# Reshaping a nanobody against a tail assembly chaperone

The target, a tail assembly chaperone or one domain of it: MTNILKQFDTVGASNQGAWLHLQLPDNGGPAYLDEAQKKPLRLKIKGPDSDEWTAFQRKAAKKNQDELEEDDNASVDADLFARMTLDTENIPDESGEGTRGKSYDELYQLYLDYKDIRIQALRFVLKRSNFTQPQQSG

The starting nanobody: EVKLVESGGGLVQPGGSLRLSCAASGSSSSLNIFGWYRQTPGKQRDLVADILINWFRNYGDSVKGRFTISRDNTKNTVYLQMNSLKPEDTAVYYCYGEDSYDGDYWGQGTQVTVSS

Predicted structure:
């Protein structure tokens, strides 16, 4: 019998992560490697109560808006999401003939090279419903 | 519990400028996302610009270099400075906010019309 208090373990849910199904940039719908739609492009990402996110938010909260951080800080952001990504599915490598694994270097390069993917990851992490509750849709 | 109140819309000639404001009441710096969308009839709302967790600034491709988003946390207000306006920028502009518990809030919308 499952203890209902486990549903309140949002830190555990965040550290376990959830799958983001990447979408095409122009809202063309969920991305797949194949026409039969059997190979979704997915990233398993930690949630907003994870250790990595919580530490980053503390640093971000100390930033002064007047200190002019106009740059997107691509390397800082890529480092964050590479550390928060637990797994990949069907993410093409640079050649397009194979797929990327989940090593830090492969993930860092992915997030560094593709700003749209960083933004999708960011918005996914910000949505708590992606990481908790049995009624969360897949 | 959060109310978003927009101002600054209107009619402007091409090449002109407008500054939109959106004040949030019933909250403080708790909005994780604060920004602007726009909508033309028959289309979905499109992101114009937003600020996420007081760190990430994002702009729609069609407005980069022309629009600037800024946030004044002491007034709980987000601003959109729109320069070099084009007829294609004609739309209803909606203030948008999201709190840290997935609550999302929309303003009433303000019409921006760019007409020669």
């Amino acid at each position: 019998m499952t203890n209902i208090l486990k549903q309140f373990d949002t830190v555990g849910a965040s550290n376990q992560g959830a799958w983001l199904h990447l979408q095409l940039p122009d809202n063309g719908g969920p991305a797949y490697l194949d026409e039969a739609q059997k190979k979704p492009l997915r990233l398993k990402i930690k949630g907003p109560d994870s250790d990595e996110w919580t530490a980053f938010q503390r640093k971000a909260a100390k930033k002064n808006q007047d200190e002019l951080e106009e740059d997107d800080n691509a390397s800082v952001d890529a480092d964050l999401f590479a550390r928060m990504t637990l797994d990949t599915e069907n993410i093409p490598d640079e050649s397009g003939e194979g797929t990327r694994g989940k090593s830090y270097d492969e993930l860092y390069q992915l997030y560094l090279d593709y700003k749209d993917i960083r933004i999708q990851a960011l918005r996914f992490v910000l949505k708590r419903s992606n990481f908790t509750q049995p009624q969360q849709s897949g | 519990e959060v109310k978003l109140v927009e101002s600054g819309g209107g009619l402007v000639q091409p090449g002109g400028s407008l500054r939109l404001s959106c004040a949030a009441s019933g909250s403080s710096s708790s909005l994780n996302i604060f920004g602007w969308y726009r909508q033309t009839p028959g289309k979905q709302r499109d992101l114009v610009a937003d600020i996420l967790i007081n760190w990430f600034r994002n702009y729609g491709d069609s407005v980069k270099g022309r629009f600037t988003i800024s946030r004044d946390n002491t007034k709980n207000t987000v601003y959109l400075q729109m320069n070099s306006l084009k007829p294609e920028d004609t739309a209803v502009y909606y203030c948008y906010g999201e709190d840290s518990y997935d609550g999302d809030y929309w303003g009433q919308g303000t019409q921006v019309t760019v007409s020669s």

The site is mostly helical. The binder's CDR2 rests against the target's hydrophobic Trp53, Phe56, Leu122 and Leu126, with target Asp77 and Arg123 as polar partners. CDR3 meets a basic edge formed by target Lys127 and Arg128.

All structures and binding outcomes here come from computation, and none has been measured. Each candidate is made from the incumbent, the best design so far, and compared with it. Numbering is sequential along each chain.

## 1. Arg57 to Ile

Changing CDR2's Arg57 to Ile gives a predicted gain, and this candidate becomes the incumbent. The arginine's hydrogen bond to the backbone of target Glu69 gives way to packing against target Leu68, a plausible partner for a branched hydrocarbon. Elsewhere, binder Asn54 gains a hydrogen bond to the backbone of target Ala60, while binder Glu98 loses its salt bridge to target Lys127.

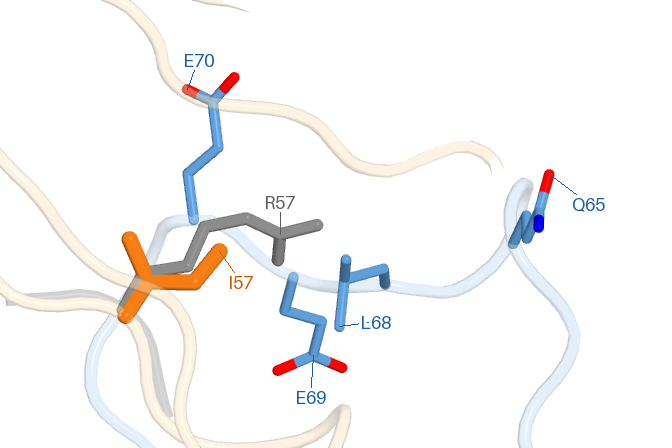
Arg57 to Ile near target Leu68 and Glu69, with the old side chain gray, the new one orange and target residues blue. These views use one predicted model apiece and draw its polar contacts as dashes; the text follows the consensus of the predictions, so the two can differ.

## 2. Leu52 to Tyr, Asp102 to Gln

Leu52 to Tyr in CDR2 and Asp102 to Gln in CDR3 bring a large predicted loss. The tyrosine hydrogen-bonds to target Arg123 but gives up target Leu126. The glutamine only grazes target Lys127, abandoning the aspartate's hydrogen bonds to target Arg128 and Ser129. The binder shifts, and its Glu98 replaces its Asp50 in the salt bridge to target Arg123. Either change could be responsible.

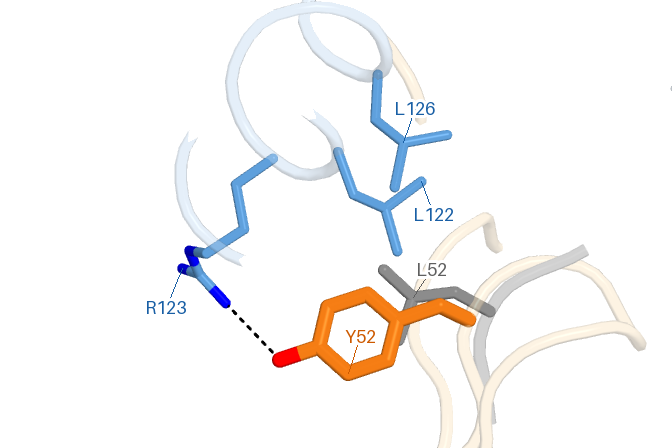
Leu52 to Tyr beside target Leu122, Arg123 and Leu126.

## 3. Ile53 to Gln, Asn54 to Glu, Ser100 to Asp

This candidate combines Ile53 to Gln, Asn54 to Glu and Ser100 to Asp, for a predicted loss. In CDR2, position 53 trades target Trp53 and Phe56 for Leu126, and position 54 stops bonding to the target backbone at Ala60 and Lys63. In CDR3, Asp100 adds a salt bridge to target Arg128, apparently too little to offset the CDR2 disruption as the binder moves.

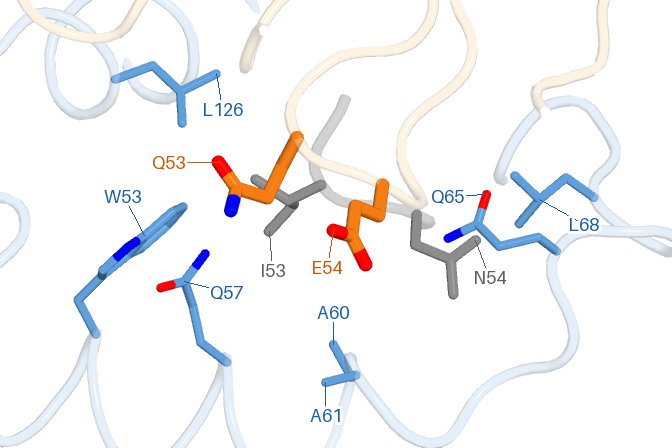
Ile53 to Gln and Asn54 to Glu among target Trp53, Ala60, Gln65 and Leu126.

## 4. Ile51 to Thr, Tyr59 to Arg, Tyr101 to Phe

A predicted loss follows when Ile51 to Thr, Tyr59 to Arg and Tyr101 to Phe are combined. In CDR2, the smaller, more polar Thr51 no longer packs against target Leu68, and Arg59 loses a faint contact with target Glu70. In CDR3, either ring at 101 merely brushes target Arg128, but binder Ser100 loses its backbone hydrogen bond to that residue. These missing contacts may outweigh new packing elsewhere in CDR2.

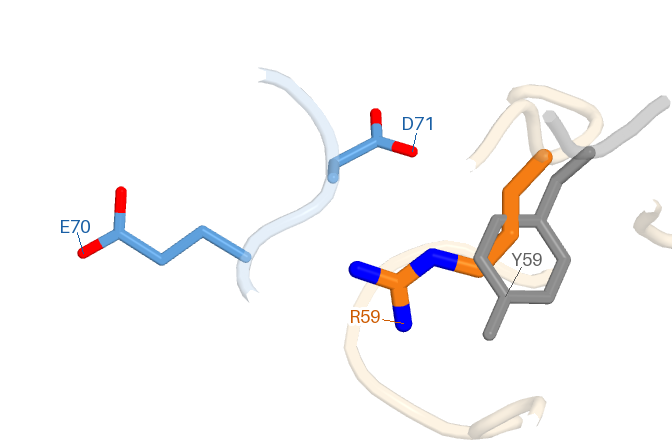
Tyr59 to Arg near target Glu70 and Asp71.

## 5. Ile53 to Leu, Phe56 to Met

Two CDR2 changes, Ile53 to Leu and Phe56 to Met, produce a predicted loss. Both old side chains touch the target's own Phe56, and neither replacement does. The binder resettles, with its Leu53 reaching target Leu126 and its Met56 reaching target Arg118 and Ile119. Both positions remain hydrophobic, which suggests that shape matters too.

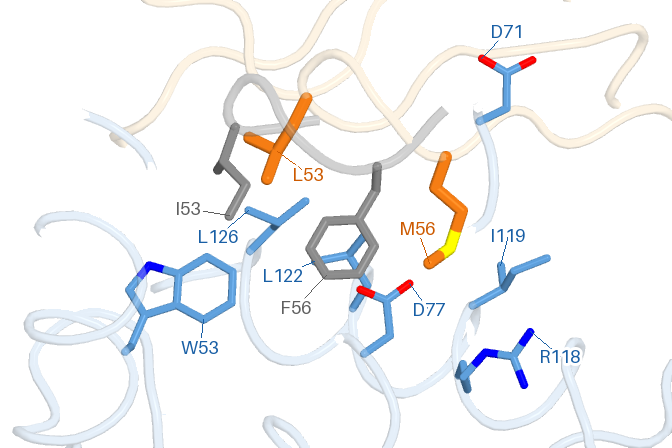
Phe56 to Met and Ile53 to Leu with target Trp53, Asp77, Ile119 and Leu126.

## 6. Trp55 to Gly, Asn58 to Asp, Ser100 to Lys

Together, Trp55 to Gly, Asn58 to Asp and Ser100 to Lys yield a predicted gain, and all three are carried forward. Removing the CDR2 tryptophan sacrifices broad packing, including on target Phe56 and Ala60, and a hydrogen bond to target Asp77. Nearby, binder Asp58 forms a salt bridge with target Arg123, while CDR3's Lys100 keeps the backbone bond to target Arg128.

The binder also repositions: its Asn54 now meets target Phe56, its Phe56 meets target Ile119, and its framework Arg71 meets target Leu68. Shedding a bulky ring may permit this fit, although no change is tested alone.

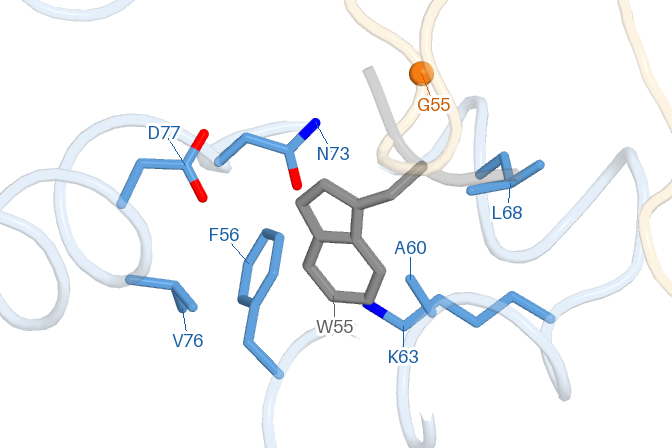
Trp55 to Gly among target Phe56, Ala60, Leu68 and Asp77.

## 7. Gly55 to Asn, Glu98 to Ala, Asp102 to Asn

With Gly55 to Asn in CDR2, and Glu98 to Ala and Asp102 to Asn in CDR3, the predicted loss is large. The candidate cannot be placed reliably, so its contacts are unknown. In the incumbent, Glu98 again pairs with target Lys127, and Asp102 bonds to target Arg128 and Ser129. Neutralizing both acids may weaken attraction to this basic edge, though replacing the flexible glycine could also contribute.

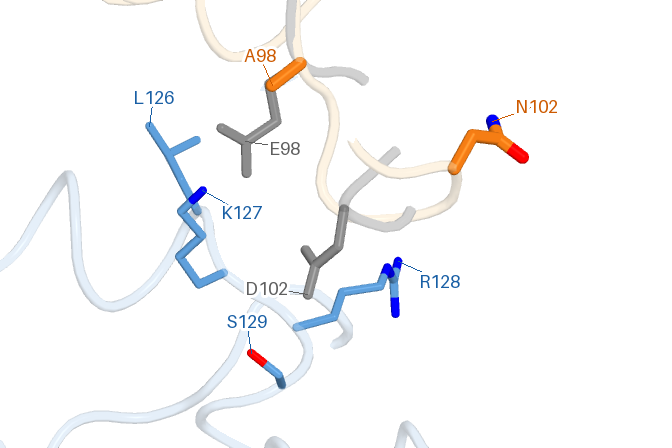
Asp102 to Asn and Glu98 to Ala, overlaid on the incumbent's pose near target Lys127, Arg128 and Ser129.

## 8. Asn54 to Gly, Phe56 to Ile

Pairing Asn54 to Gly with Phe56 to Ile causes a large predicted loss. Glycine has no side chain to reproduce the asparagine's packing on target Phe56 or its hydrogen bond to target Asp77. Isoleucine retains target Ile119 and Leu122, making position 54 the likelier cause. The pose also changes, separating framework Ser70 from target Gln65.

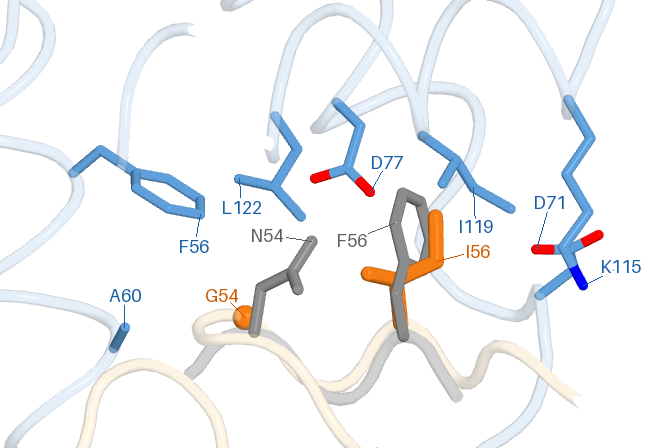
Asn54 to Gly and Phe56 to Ile beside target Phe56, Asp77, Ile119 and Leu122.

## 9. Asn54 to Asp, Glu98 to Leu

Asn54 to Asp with Glu98 to Leu ends in a large predicted loss. No dependable pose emerges, so only the incumbent offers clues. Aspartate would put a negative charge beside target Asp77, and leucine cannot form a salt bridge with target Lys127. Either could be costly.

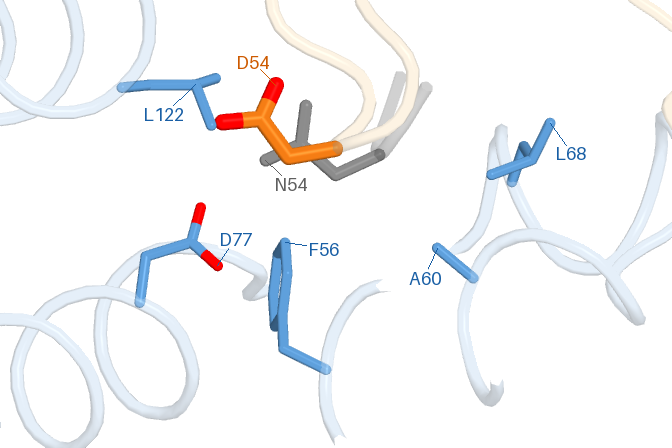
Asn54 to Asp, superimposed on the incumbent's pose near target Phe56 and Asp77.

## 10. Ile53 to Leu, Phe56 to Ile

Ile53 to Leu and Phe56 to Ile leave the prediction essentially level, and the incumbent stays. Leucine turns glancing contacts with target Gln57 and Ala60 into packing, while isoleucine covers target Ile119 and Leu122 as phenylalanine does. In this pose, that patch seems to accept a side chain without a ring.

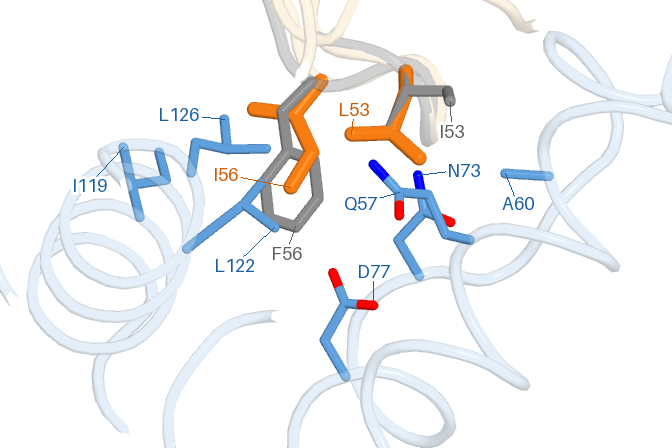
Phe56 to Ile and Ile53 to Leu with target Gln57, Ala60, Ile119 and Leu122.

## 11. Ile53 to Leu, Asn54 to Gly

When Ile53 to Leu accompanies Asn54 to Gly, the result is a large predicted loss. Leucine again lies against target Gln57 and Ala60, and glycine again forfeits the bond to target Asp77 and firm contact with target Phe56. Candidate 10 tolerates both changes that have been paired with this glycine, so the evidence points to binder Asn54 as an anchor.

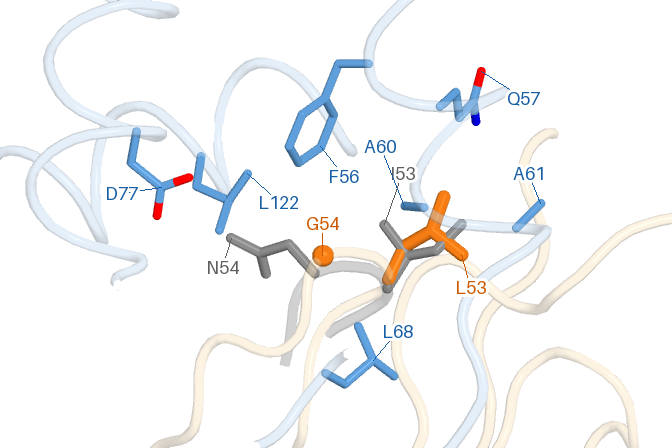
Asn54 to Gly and Ile53 to Leu near target Phe56, Gln57, Ala60 and Asp77.

## 12. Phe56 to Tyr, Tyr101 to Asp

Phe56 to Tyr and Tyr101 to Asp deliver a predicted gain and a new incumbent. Tyr56 keeps CDR2 against target Ile119 and Leu122, extends the packing to target Lys115, and hydrogen-bonds to target Asp77 and Arg118, as suits a hydroxyl that can both donate and accept. In CDR3, Asp101 turns a marginal contact with target Arg128 into a salt bridge. Both may help, but their shares cannot be separated.

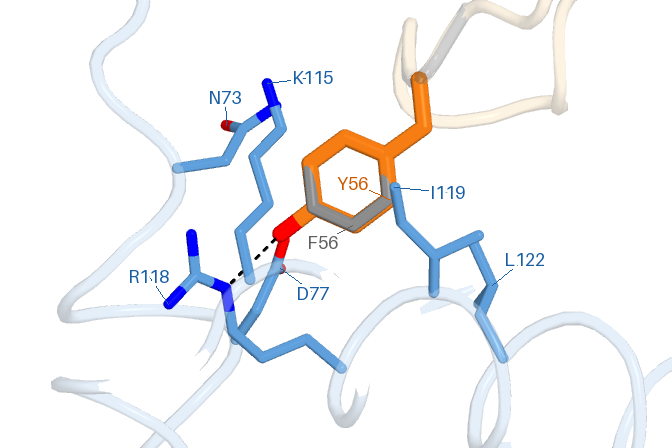
Phe56 to Tyr among target Asp77, Arg118, Ile119 and Leu122.

## 13. Asn32 to Thr, Tyr56 to Asp

Changing CDR1's Asn32 to Thr and CDR2's Tyr56 to Asp leads to a large predicted loss. Threonine keeps target Leu126 but drops the hydrogen bond to target Gln57. The short aspartate surrenders the tyrosine's packing and hydrogen bonds, and sits near target Asp77, where uncompensated repulsion probably adds to the cost.

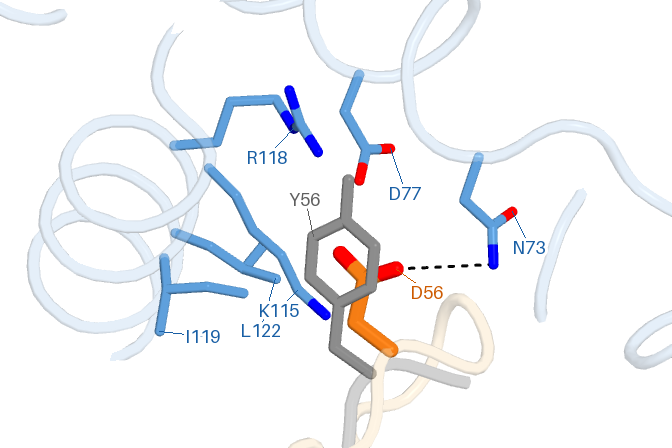
Tyr56 to Asp beside target Asp77, Lys115 and Arg118.

## 14. Tyr56 to Met

On its own, Tyr56 to Met gives a large predicted loss. Methionine touches target Lys115, Arg118 and Ile119, but leaves target Leu122 and makes neither hydrogen bond to target Asp77 or Arg118. The binder shifts, and CDR1 loses contacts with target Gln57 and Ala61. A flexible, nonpolar chain appears less able to hold this pose.

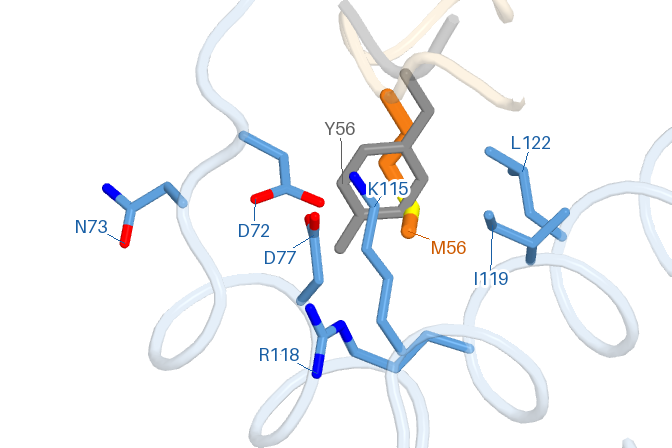
Tyr56 to Met with target Asp77, Lys115, Arg118, Ile119 and Leu122.

## 15. Lys100 to Arg, Asp104 to Glu

The CDR3 changes Lys100 to Arg and Asp104 to Glu earn a predicted gain, and both are kept. Arginine preserves the backbone bond to target Arg128 and adds packing and a hydrogen bond with target Gln57, plausibly through the reach of its guanidinium group. Glu104 just skims target Lys127, where aspartate has no consistent contact. The contacts favor arginine as the explanation, but it is not tested alone.

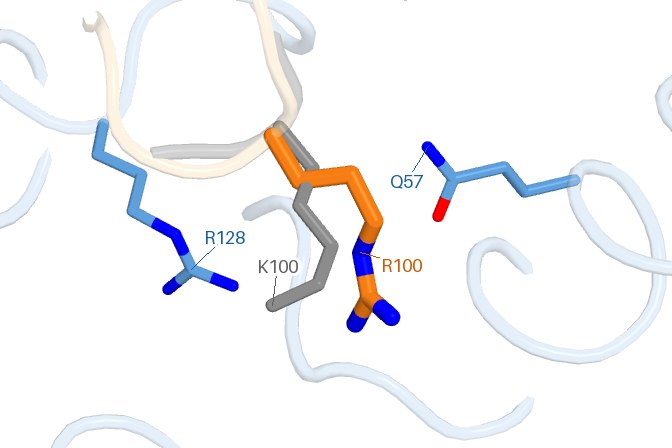
Lys100 to Arg with target Gln57 and Arg128.

## 16. Tyr56 to Glu

Tyr56 to Glu makes no appreciable predicted difference, so the incumbent keeps tyrosine. Like aspartate, glutamate lies near the negative target Asp77. Being longer, however, it packs against target Ile119 and Leu122, hydrogen-bonds to target Asn73 and forms a salt bridge with target Lys115. These contacts may balance the repulsion.

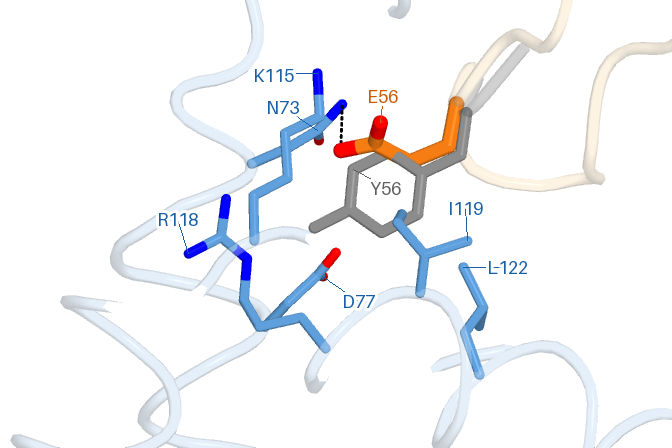
Tyr56 to Glu among target Asn73, Asp77, Lys115, Ile119 and Leu122.

## What this target wants from a binder

Candidate 15 is the best design, a large predicted gain over the start. Its new residues are Gly55, Tyr56, Ile57, Asp58, Arg100, Asp101 and Glu104.

Its sequence: EVKLVESGGGLVQPGGSLRLSCAASGSSSSLNIFGWYRQTPGKQRDLVADILINGYIDYGDSVKGRFTISRDNTKNTVYLQMNSLKPEDTAVYYCYGEDRDDGEYWGQGTQVTVSS

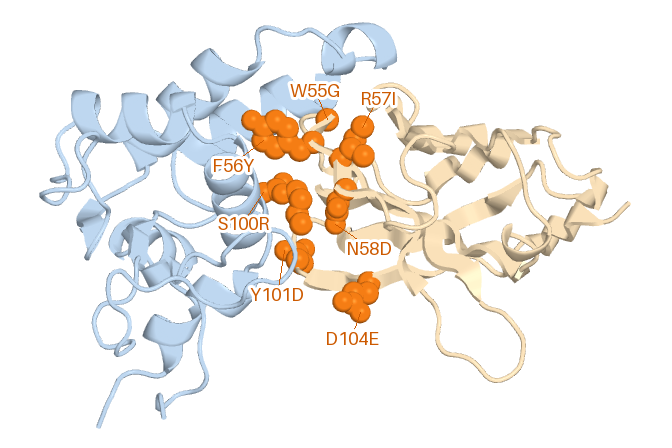
The final complex, with the target pale blue, the binder pale orange and side chains that differ from the start as orange spheres.

In CDR2, the predictions favor packing combined with polar contacts. Binder Asn54 offers a neutral amide to target Asp77, and position 56 covers target Ile119 and Leu122, with tyrosine or glutamate doing comparably well. Binder Leu52 lies across target Leu122 and Leu126, and binder Asp50 pairs with target Arg123. The favored pose has glycine at 55 and brings framework residues 70 to 74 against the target.

In CDR3, they favor acids at 98, 101 and 102 facing target Lys127, Arg128 and Ser129, with arginine at 100 joining CDR1's Asn32 on target Gln57.

They disfavor methionine at 56 and, by inference, glycine at 54. Aspartate at 56, acids at 54, tyrosine at 52 and removal of the acids at 98 or 102 also look risky, though each appears only alongside other changes.